Sequence variants of a minibinder against the POU6F1 POU-specific domain

The target is the POU-specific domain of human POU domain, class 6, transcription factor 1.

Target sequence: EDGINLEEIREFAKNFKIRRLSLGLTQTQVGQALTATEGPAYSQSAICRFEKLDITPKSAQKLKPVLEKWLNEAE

Starting sequence of the 88-residue minibinder: NENDLSPGSPAGRRRQAEFRSQRRQFLIALKQLKANAAAVADSDAVGLRNLIIVMKEMIELFPPVATAREIRMLKRIVRNLENRLARL

Here is the predicted structure of the unmutated complex.
């Protein structure tokens, strides 16, 4: 509910996909980079499910800050 | 009123703003990917393959905010990348 801001997560997921594509990166490339630094929870399929919002709100809340940090550093 | 999509209404303005934002992001991505496609070496199989994947995702995601001409251009670039990869 309000402890998890679903609109913010949805907006971030949309922006993340667009930014990933603008950088010319596949979900596999992002997953490989994150697995190397953050562990196996950040596989290609995890990135795919996040972009589709095909995950629980709790999981999305945990993933968002990691993806946000990675995206900011890839600039 | 969310059902009122006229240009002057709040819902209509939000919809127009969403279109403009998506259109701008599409053009940024298109410019970058065209540059990447021009820069990738003919011998770089991984680079070619990754660009093909990303550009096909563009073709799937952006038709609502892209012109038919822009989509045809993306498809021509993908075809060129595929031909280059096939020669390796």
């Amino acid at each position: 509910e309000d402890g998890i801001n679903l609109e913010e997560i949805r907006e971030f997921a949309k922006n993340f996909k667009i930014r990933r594509l603008s950088l010319g990166l596949t979900q596999t490339q992002v997953g490989q980079a994150l697995t190397a630094t953050e562990g196996p929870a950040y596989s290609q399929s995890a990135i795919c499910r996040f972009e589709k919002l095909d995950i629980t709100p709790k999981s999305a809340q945990k993933l968002k800050p990691v993806l946000e940090k990675w995206l900011n550093e890839a600039e | 009123n969310e059902n009122d999509l006229s240009p002057g209404s709040p819902a209509g303005r939000r919809r127009q703003a969403e279109f403009r934002s998506q259109r701008r992001q599409f053009l940024i991505a298109l410019k970058q990917l065209k540059a990447n496609a021009a820069a990738v070496a003919d011998s770089d199989a991984v680079g070619l393959r990754n660009l093909i994947i990303v550009m096909k995702e563009m073709i799937e995601l952006f038709p609502p905010v892209a012109t038919a001409r822009e989509i045809r251009m993306l498809k021509r670039i993908v075809r060129n990348l595929e031909n280059r990869l096939a020669r390796l």

All structures and outcomes described here are computed predictions, not experimental measurements.

Scoring V54T with M58I suggests far poorer binding than for the starting sequence. In the binder's second helix, Val54 originally rests against target Leu21, Gly24, Leu25 and Thr26, and Met58 against Leu21. The variant cannot be placed reliably on the target. A hydroxyl at position 54 may suit this largely nonpolar contact poorly, but the two effects cannot be separated. Neither mutation is kept.

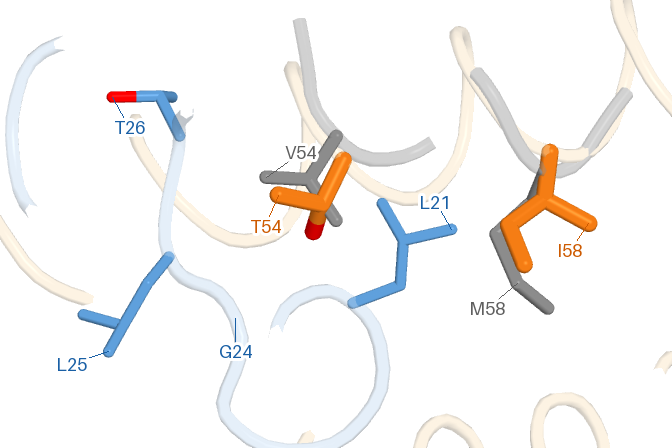
V54T and M58I beside target Leu21, Gly24, Leu25 and Thr26, with old side chains gray, new ones orange and target residues blue. Throughout, dashed lines are the polar contacts of just the one model drawn; the discussion ignores those that don't recur across predictions.

Q32R, in the first helix, is predicted to enhance affinity. Gln32 only grazes target Ser22, whereas arginine hydrogen-bonds to the Ser22 backbone and lies against Ser22 and Leu23. A long, flexible side chain probably reaches this end of the target helix more easily. This design becomes the parent sequence.

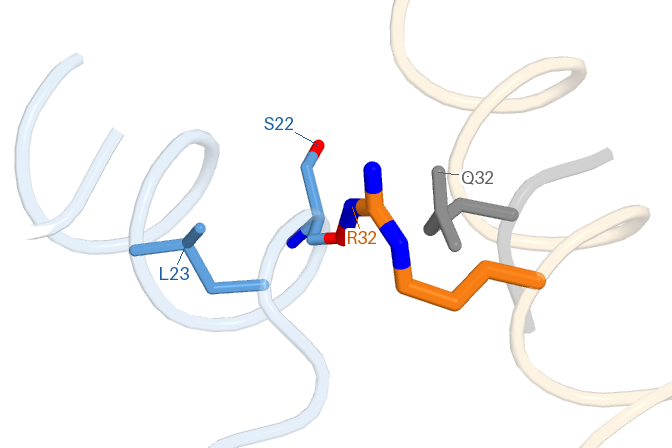
Q32R with target Ser22 and Leu23.

The variant combining M55G and M58I is modelled to engage the target far more strongly than the parent sequence does. Neither methionine nor glycine at second-helix position 55 makes a lasting target contact, and residue 58 only brushes target Leu21 before and after. Elsewhere, binder Gln25 and Ile28 gain contact with target Ser22, and binder Leu61 with target Ile18. The helices may settle differently, though the local contacts do not explain the gain and neither mutation can be credited alone. Both are carried forward.

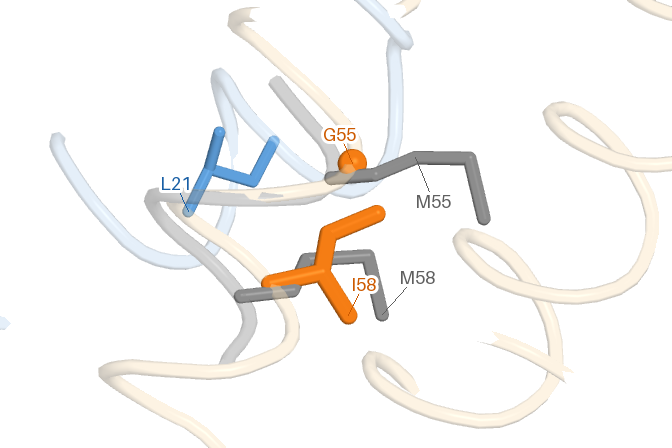
M58I and M55G with target Leu21.

Compared with the parent sequence, the binder carrying E57I shows a large predicted loss of affinity. Glu57, in the second helix, forms a salt bridge with target Arg20 and touches Leu21, although it also lies near the like-charged Glu51. With isoleucine, no dependable binding arrangement emerges. The charge pair probably helps position the helix, which a nonpolar residue cannot do in the same way. Glu57 stays.

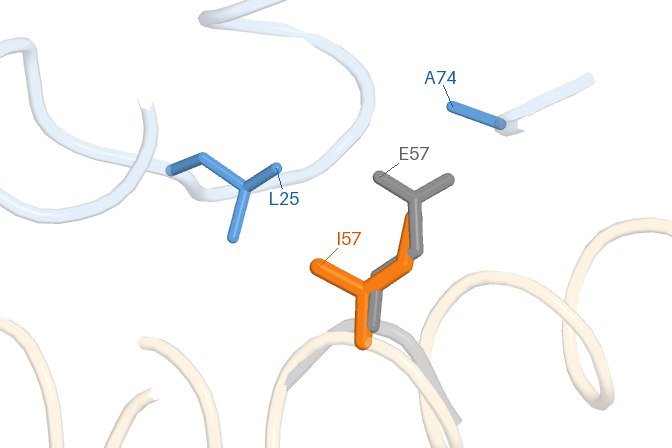
E57I with target Leu25 and Ala74, the old binder superimposed on the new pose.

Scoring L61T suggests essentially unchanged binding. Leu61, in the second helix, spans target Lys17, Ile18 and Leu21, while the shorter threonine reaches only Leu21. Binder Gln25 gains contact with target Arg19, and binder Asn50 loses target Gln29. The full reach of leucine appears dispensable, but the parent sequence stands.

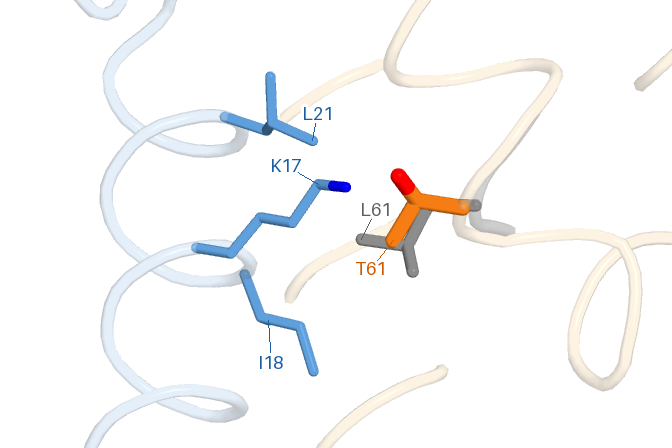
L61T with target Lys17, Ile18 and Leu21.

S6R is predicted to be an affinity-neutral change. Position 6 lies in a binder loop where neither serine nor arginine touches the target consistently, so the added charge presumably finds no partner there. The mutation is not kept.

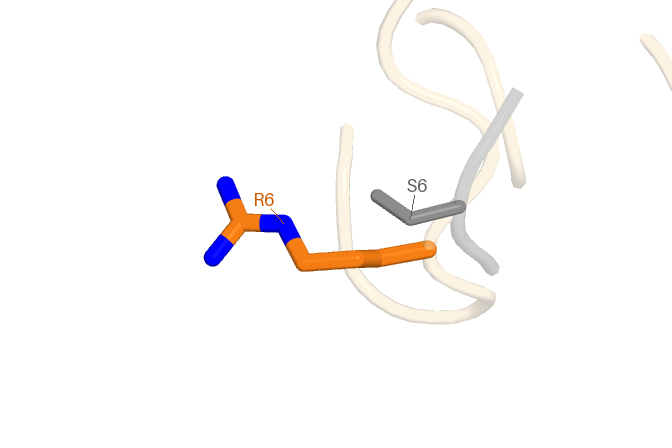
S6R, with no target residue near enough to be drawn.

The design with I28S and V54Y is expected to engage the target far less strongly than the parent sequence. In the first helix, Ser28 keeps isoleucine's contact with target Ser22 and adds a hydrogen bond to its backbone. Tyr54 retains target Gly24 and Leu25 and hydrogen-bonds to the Leu21 backbone, but gives up Thr26. Other contacts rearrange: binder Asn36 bonds to the target Gly24 backbone, while binder Gln22 leaves target Ile18 and binder Gln25 loses its hydrogen bond to Ser22. The bulky ring may displace the binder at a cost that new hydrogen bonds do not repay, although losing Ile28 could also matter. Both mutations are dropped.

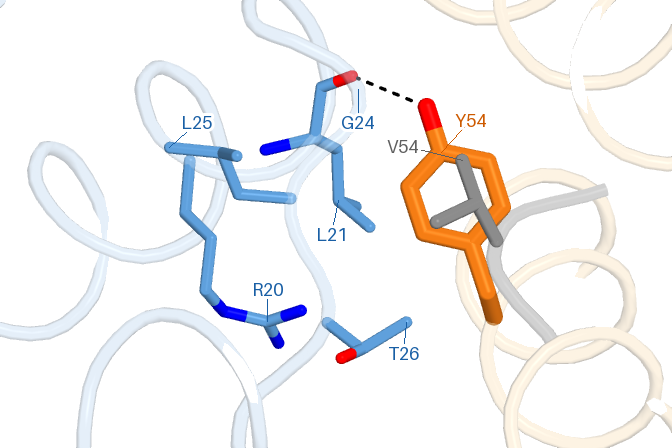
V54Y with target Arg20, Leu21, Gly24, Leu25 and Thr26.

Relative to the parent sequence, the binder carrying Q22Y and A29M shows a large loss of computed affinity. Both positions are in the first helix. Tyr22 keeps glutamine's contact with target Ile18 and hydrogen-bonds to Lys14. Ala29 touches only target Ser22, whereas methionine also reaches Ile18 and Leu21. Binder Gln25, however, loses its hold on both Ile18 and Ser22, suggesting that one or both larger residues crowd it out. Neither is retained.

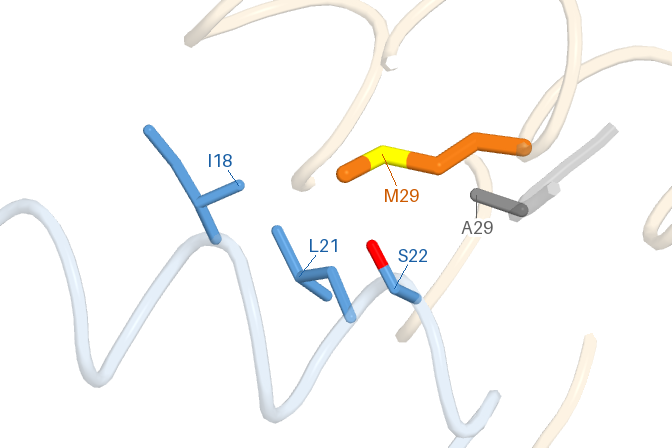
A29M with target Ile18, Leu21 and Ser22.

Scoring A29N with I53S suggests much poorer binding. In the parent sequence, Ala29 sits against target Ser22, and second-helix Ile53 against target Thr26. The variant yields no trustworthy model of the complex. Asparagine may be too large for position 29, or serine may remove useful nonpolar surface at 53, and the pair is set aside.

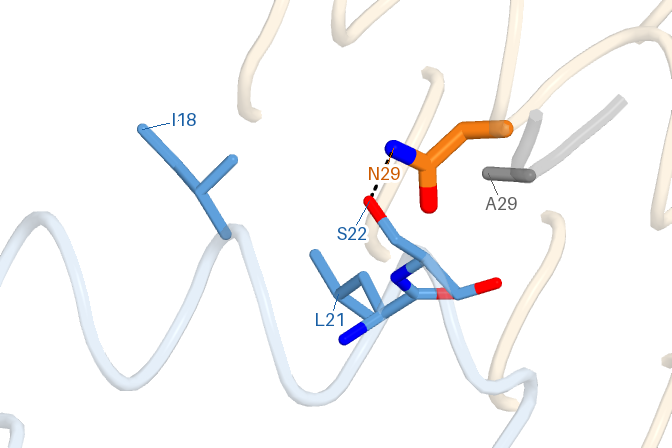
A29N with target Ile18, Leu21 and Ser22.

In the modelled complex, F62M is roughly neutral for affinity. Phe62, in the second helix, covers target Ile18 and Leu21. Methionine keeps only Ile18, but binder Ile58 now meets Leu21, which may compensate by keeping this hydrophobic patch covered. Phe62 remains.

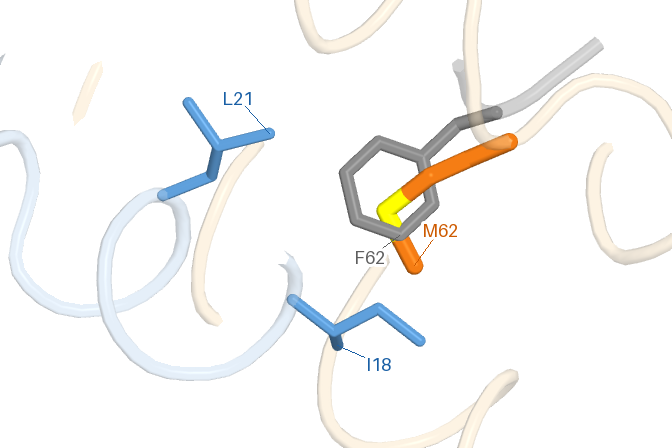
F62M with target Ile18 and Leu21.

The N50S variant is predicted to engage the target about as strongly as the parent sequence. Asn50, in the second helix, lies against target Thr26 and Gln29, which the shorter serine scarcely reaches. Binder Glu57 also gains a salt bridge with target Lys17. The Gln29 contact seems to matter little, since it also disappears without penalty with L61T, S6R and F62M. The parent sequence is unchanged.

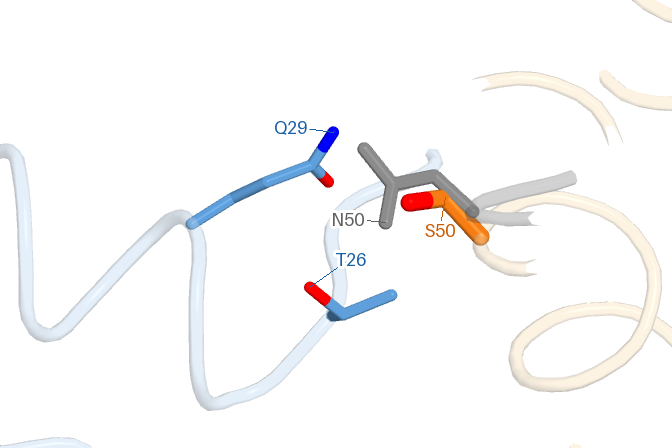
N50S with target Thr26 and Gln29.

Against the parent sequence, the binder carrying R32I and L61Y shows a large drop in predicted affinity. Ile32 lacks arginine's hydrogen bond to the target Ser22 backbone and only skims Ser22, Leu23 and Gly24. Tyr61 contacts target Lys17, Ile18 and Leu21, as leucine does, while binder Ile28 loses target Ser22. The short, branched residue at 32, the added bulk at 61, or both could be responsible. Neither is kept.

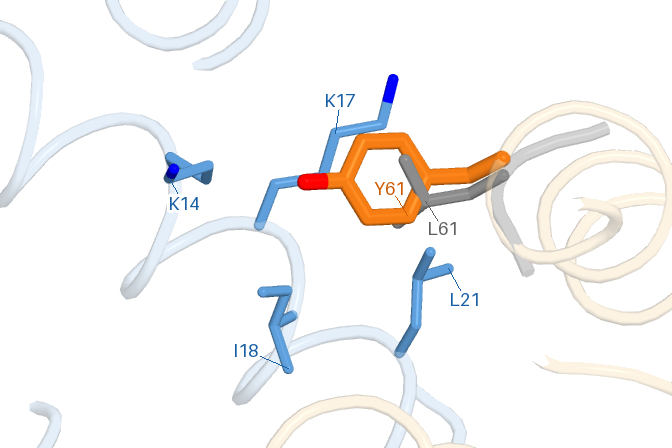
L61Y with target Lys14, Lys17, Ile18 and Leu21.

Scoring R32L alone suggests poorer binding. Leucine preserves the contact with target Leu23, but its side chain cannot hydrogen-bond to the Ser22 backbone. Being shorter and branched, it may also adapt less well to the end of the target helix. Arg32 is retained.

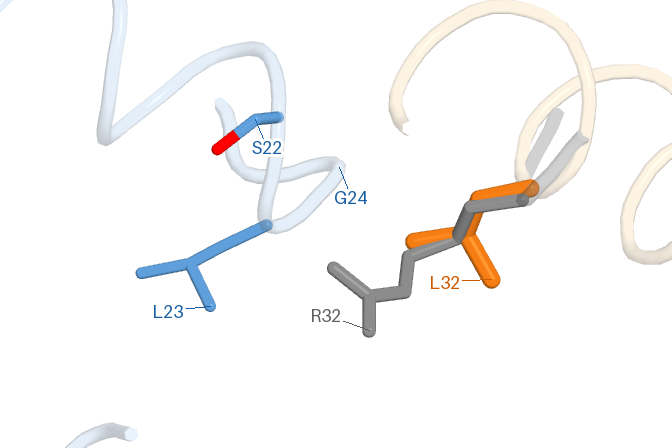
R32L with target Ser22, Leu23 and Gly24.

E18K is computed to be an affinity-neutral change. In the first helix, it replaces a salt bridge to target Lys14 with two neighbouring positive charges, while binder Gln25 gains a hydrogen bond and packing with target Arg19. Either the salt bridge contributes little or the new contacts offset its loss. Glu18 stays.

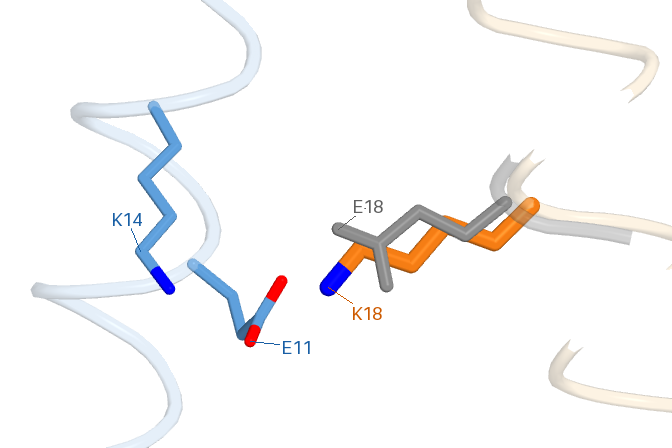
E18K with target Glu11 and Lys14.

The Q25Y variant is modelled to engage the target slightly more strongly than the parent sequence. Gln25, in the first helix, touches target Ile18 and Ser22 and hydrogen-bonds to the latter. Tyrosine gives up that bond but lies across Ile18, Arg19 and Ser22, and its broader surface may narrowly outweigh the loss. This design becomes the parent sequence.

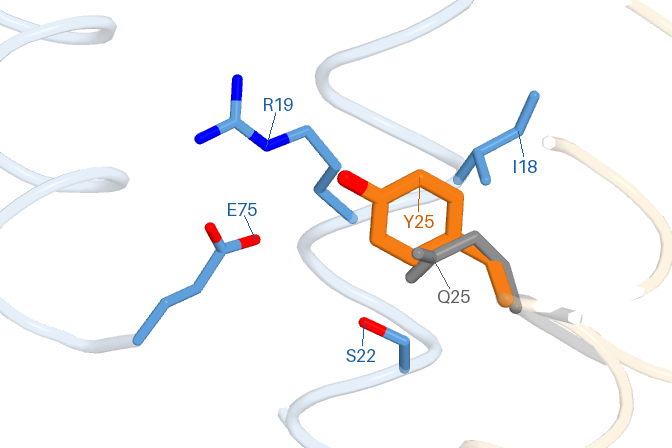
Q25Y with target Ile18, Arg19, Ser22 and Glu75.

Compared with this parent sequence, the binder carrying R32M shows no appreciable change in predicted affinity. Arg32 here hydrogen-bonds to the backbone of target Ser22 and Leu23 and rests on Leu23, whereas methionine lies against Gly24. Binder Tyr25 loses target Ser22, and binder Ile58 takes over from Phe62 on target Leu21. The hydrogen bonds thus seem replaceable, at least with Tyr25 present, and a long, flexible chain may be the useful shared feature. The mutation is not adopted.

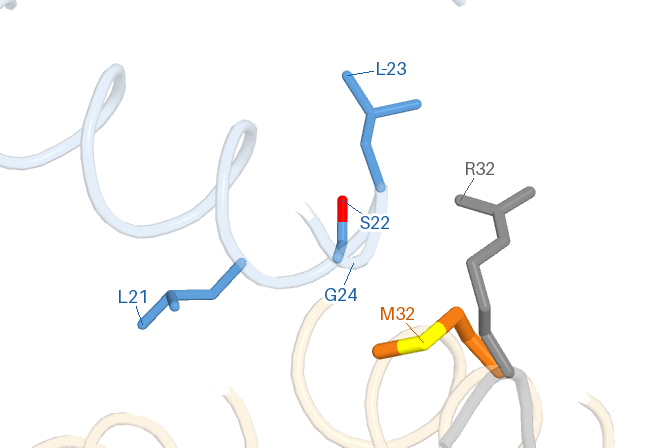
R32M with target Leu21, Ser22, Leu23 and Gly24.

The best design overall carries Q25Y, Q32R, M55G and M58I. Its interface is modelled with confidence, and it is predicted to bind far better than the starting sequence.

Final sequence: NENDLSPGSPAGRRRQAEFRSQRRYFLIALKRLKANAAAVADSDAVGLRNLIIVGKEIIELFPPVATAREIRMLKRIVRNLENRLARL

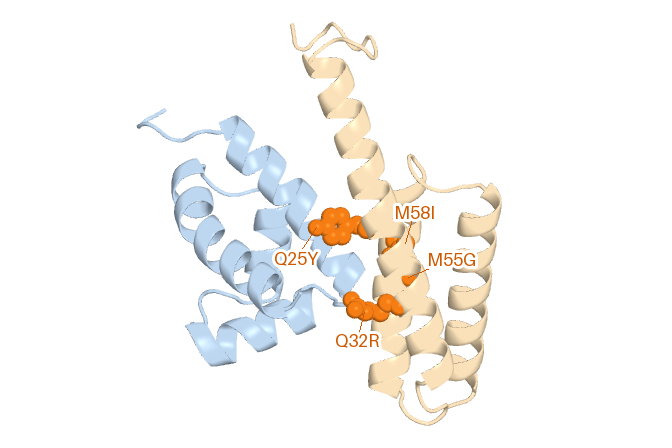
The final complex, with the target pale blue, the binder pale orange and side chains that differ from the start as orange spheres.

The predictions favor a binder whose two helices cover target Ile18, Leu21 and Ser22 and the loop from Gly24 to Thr26. On the binder's first helix, they prefer a long, flexible residue at 32, arginine or methionine, over leucine, and give tyrosine a slight edge over glutamine at 25. On the second, they favor glutamate at 57 opposite target Arg20, and the combination of Gly55 and Ile58, which makes little direct contact. Binder Ile28, Ala29, Ile53 and Val54 supply nonpolar packing and appear best preserved, while positions 6, 18, 50, 61 and 62 each tolerate a substitution. The clearest single change to avoid is isoleucine in place of Glu57. Larger residues at 22, 29, 54 and 61, small polar ones at 28, 53 and 54, and isoleucine at 32 are also disfavored, although that evidence comes only from paired mutations.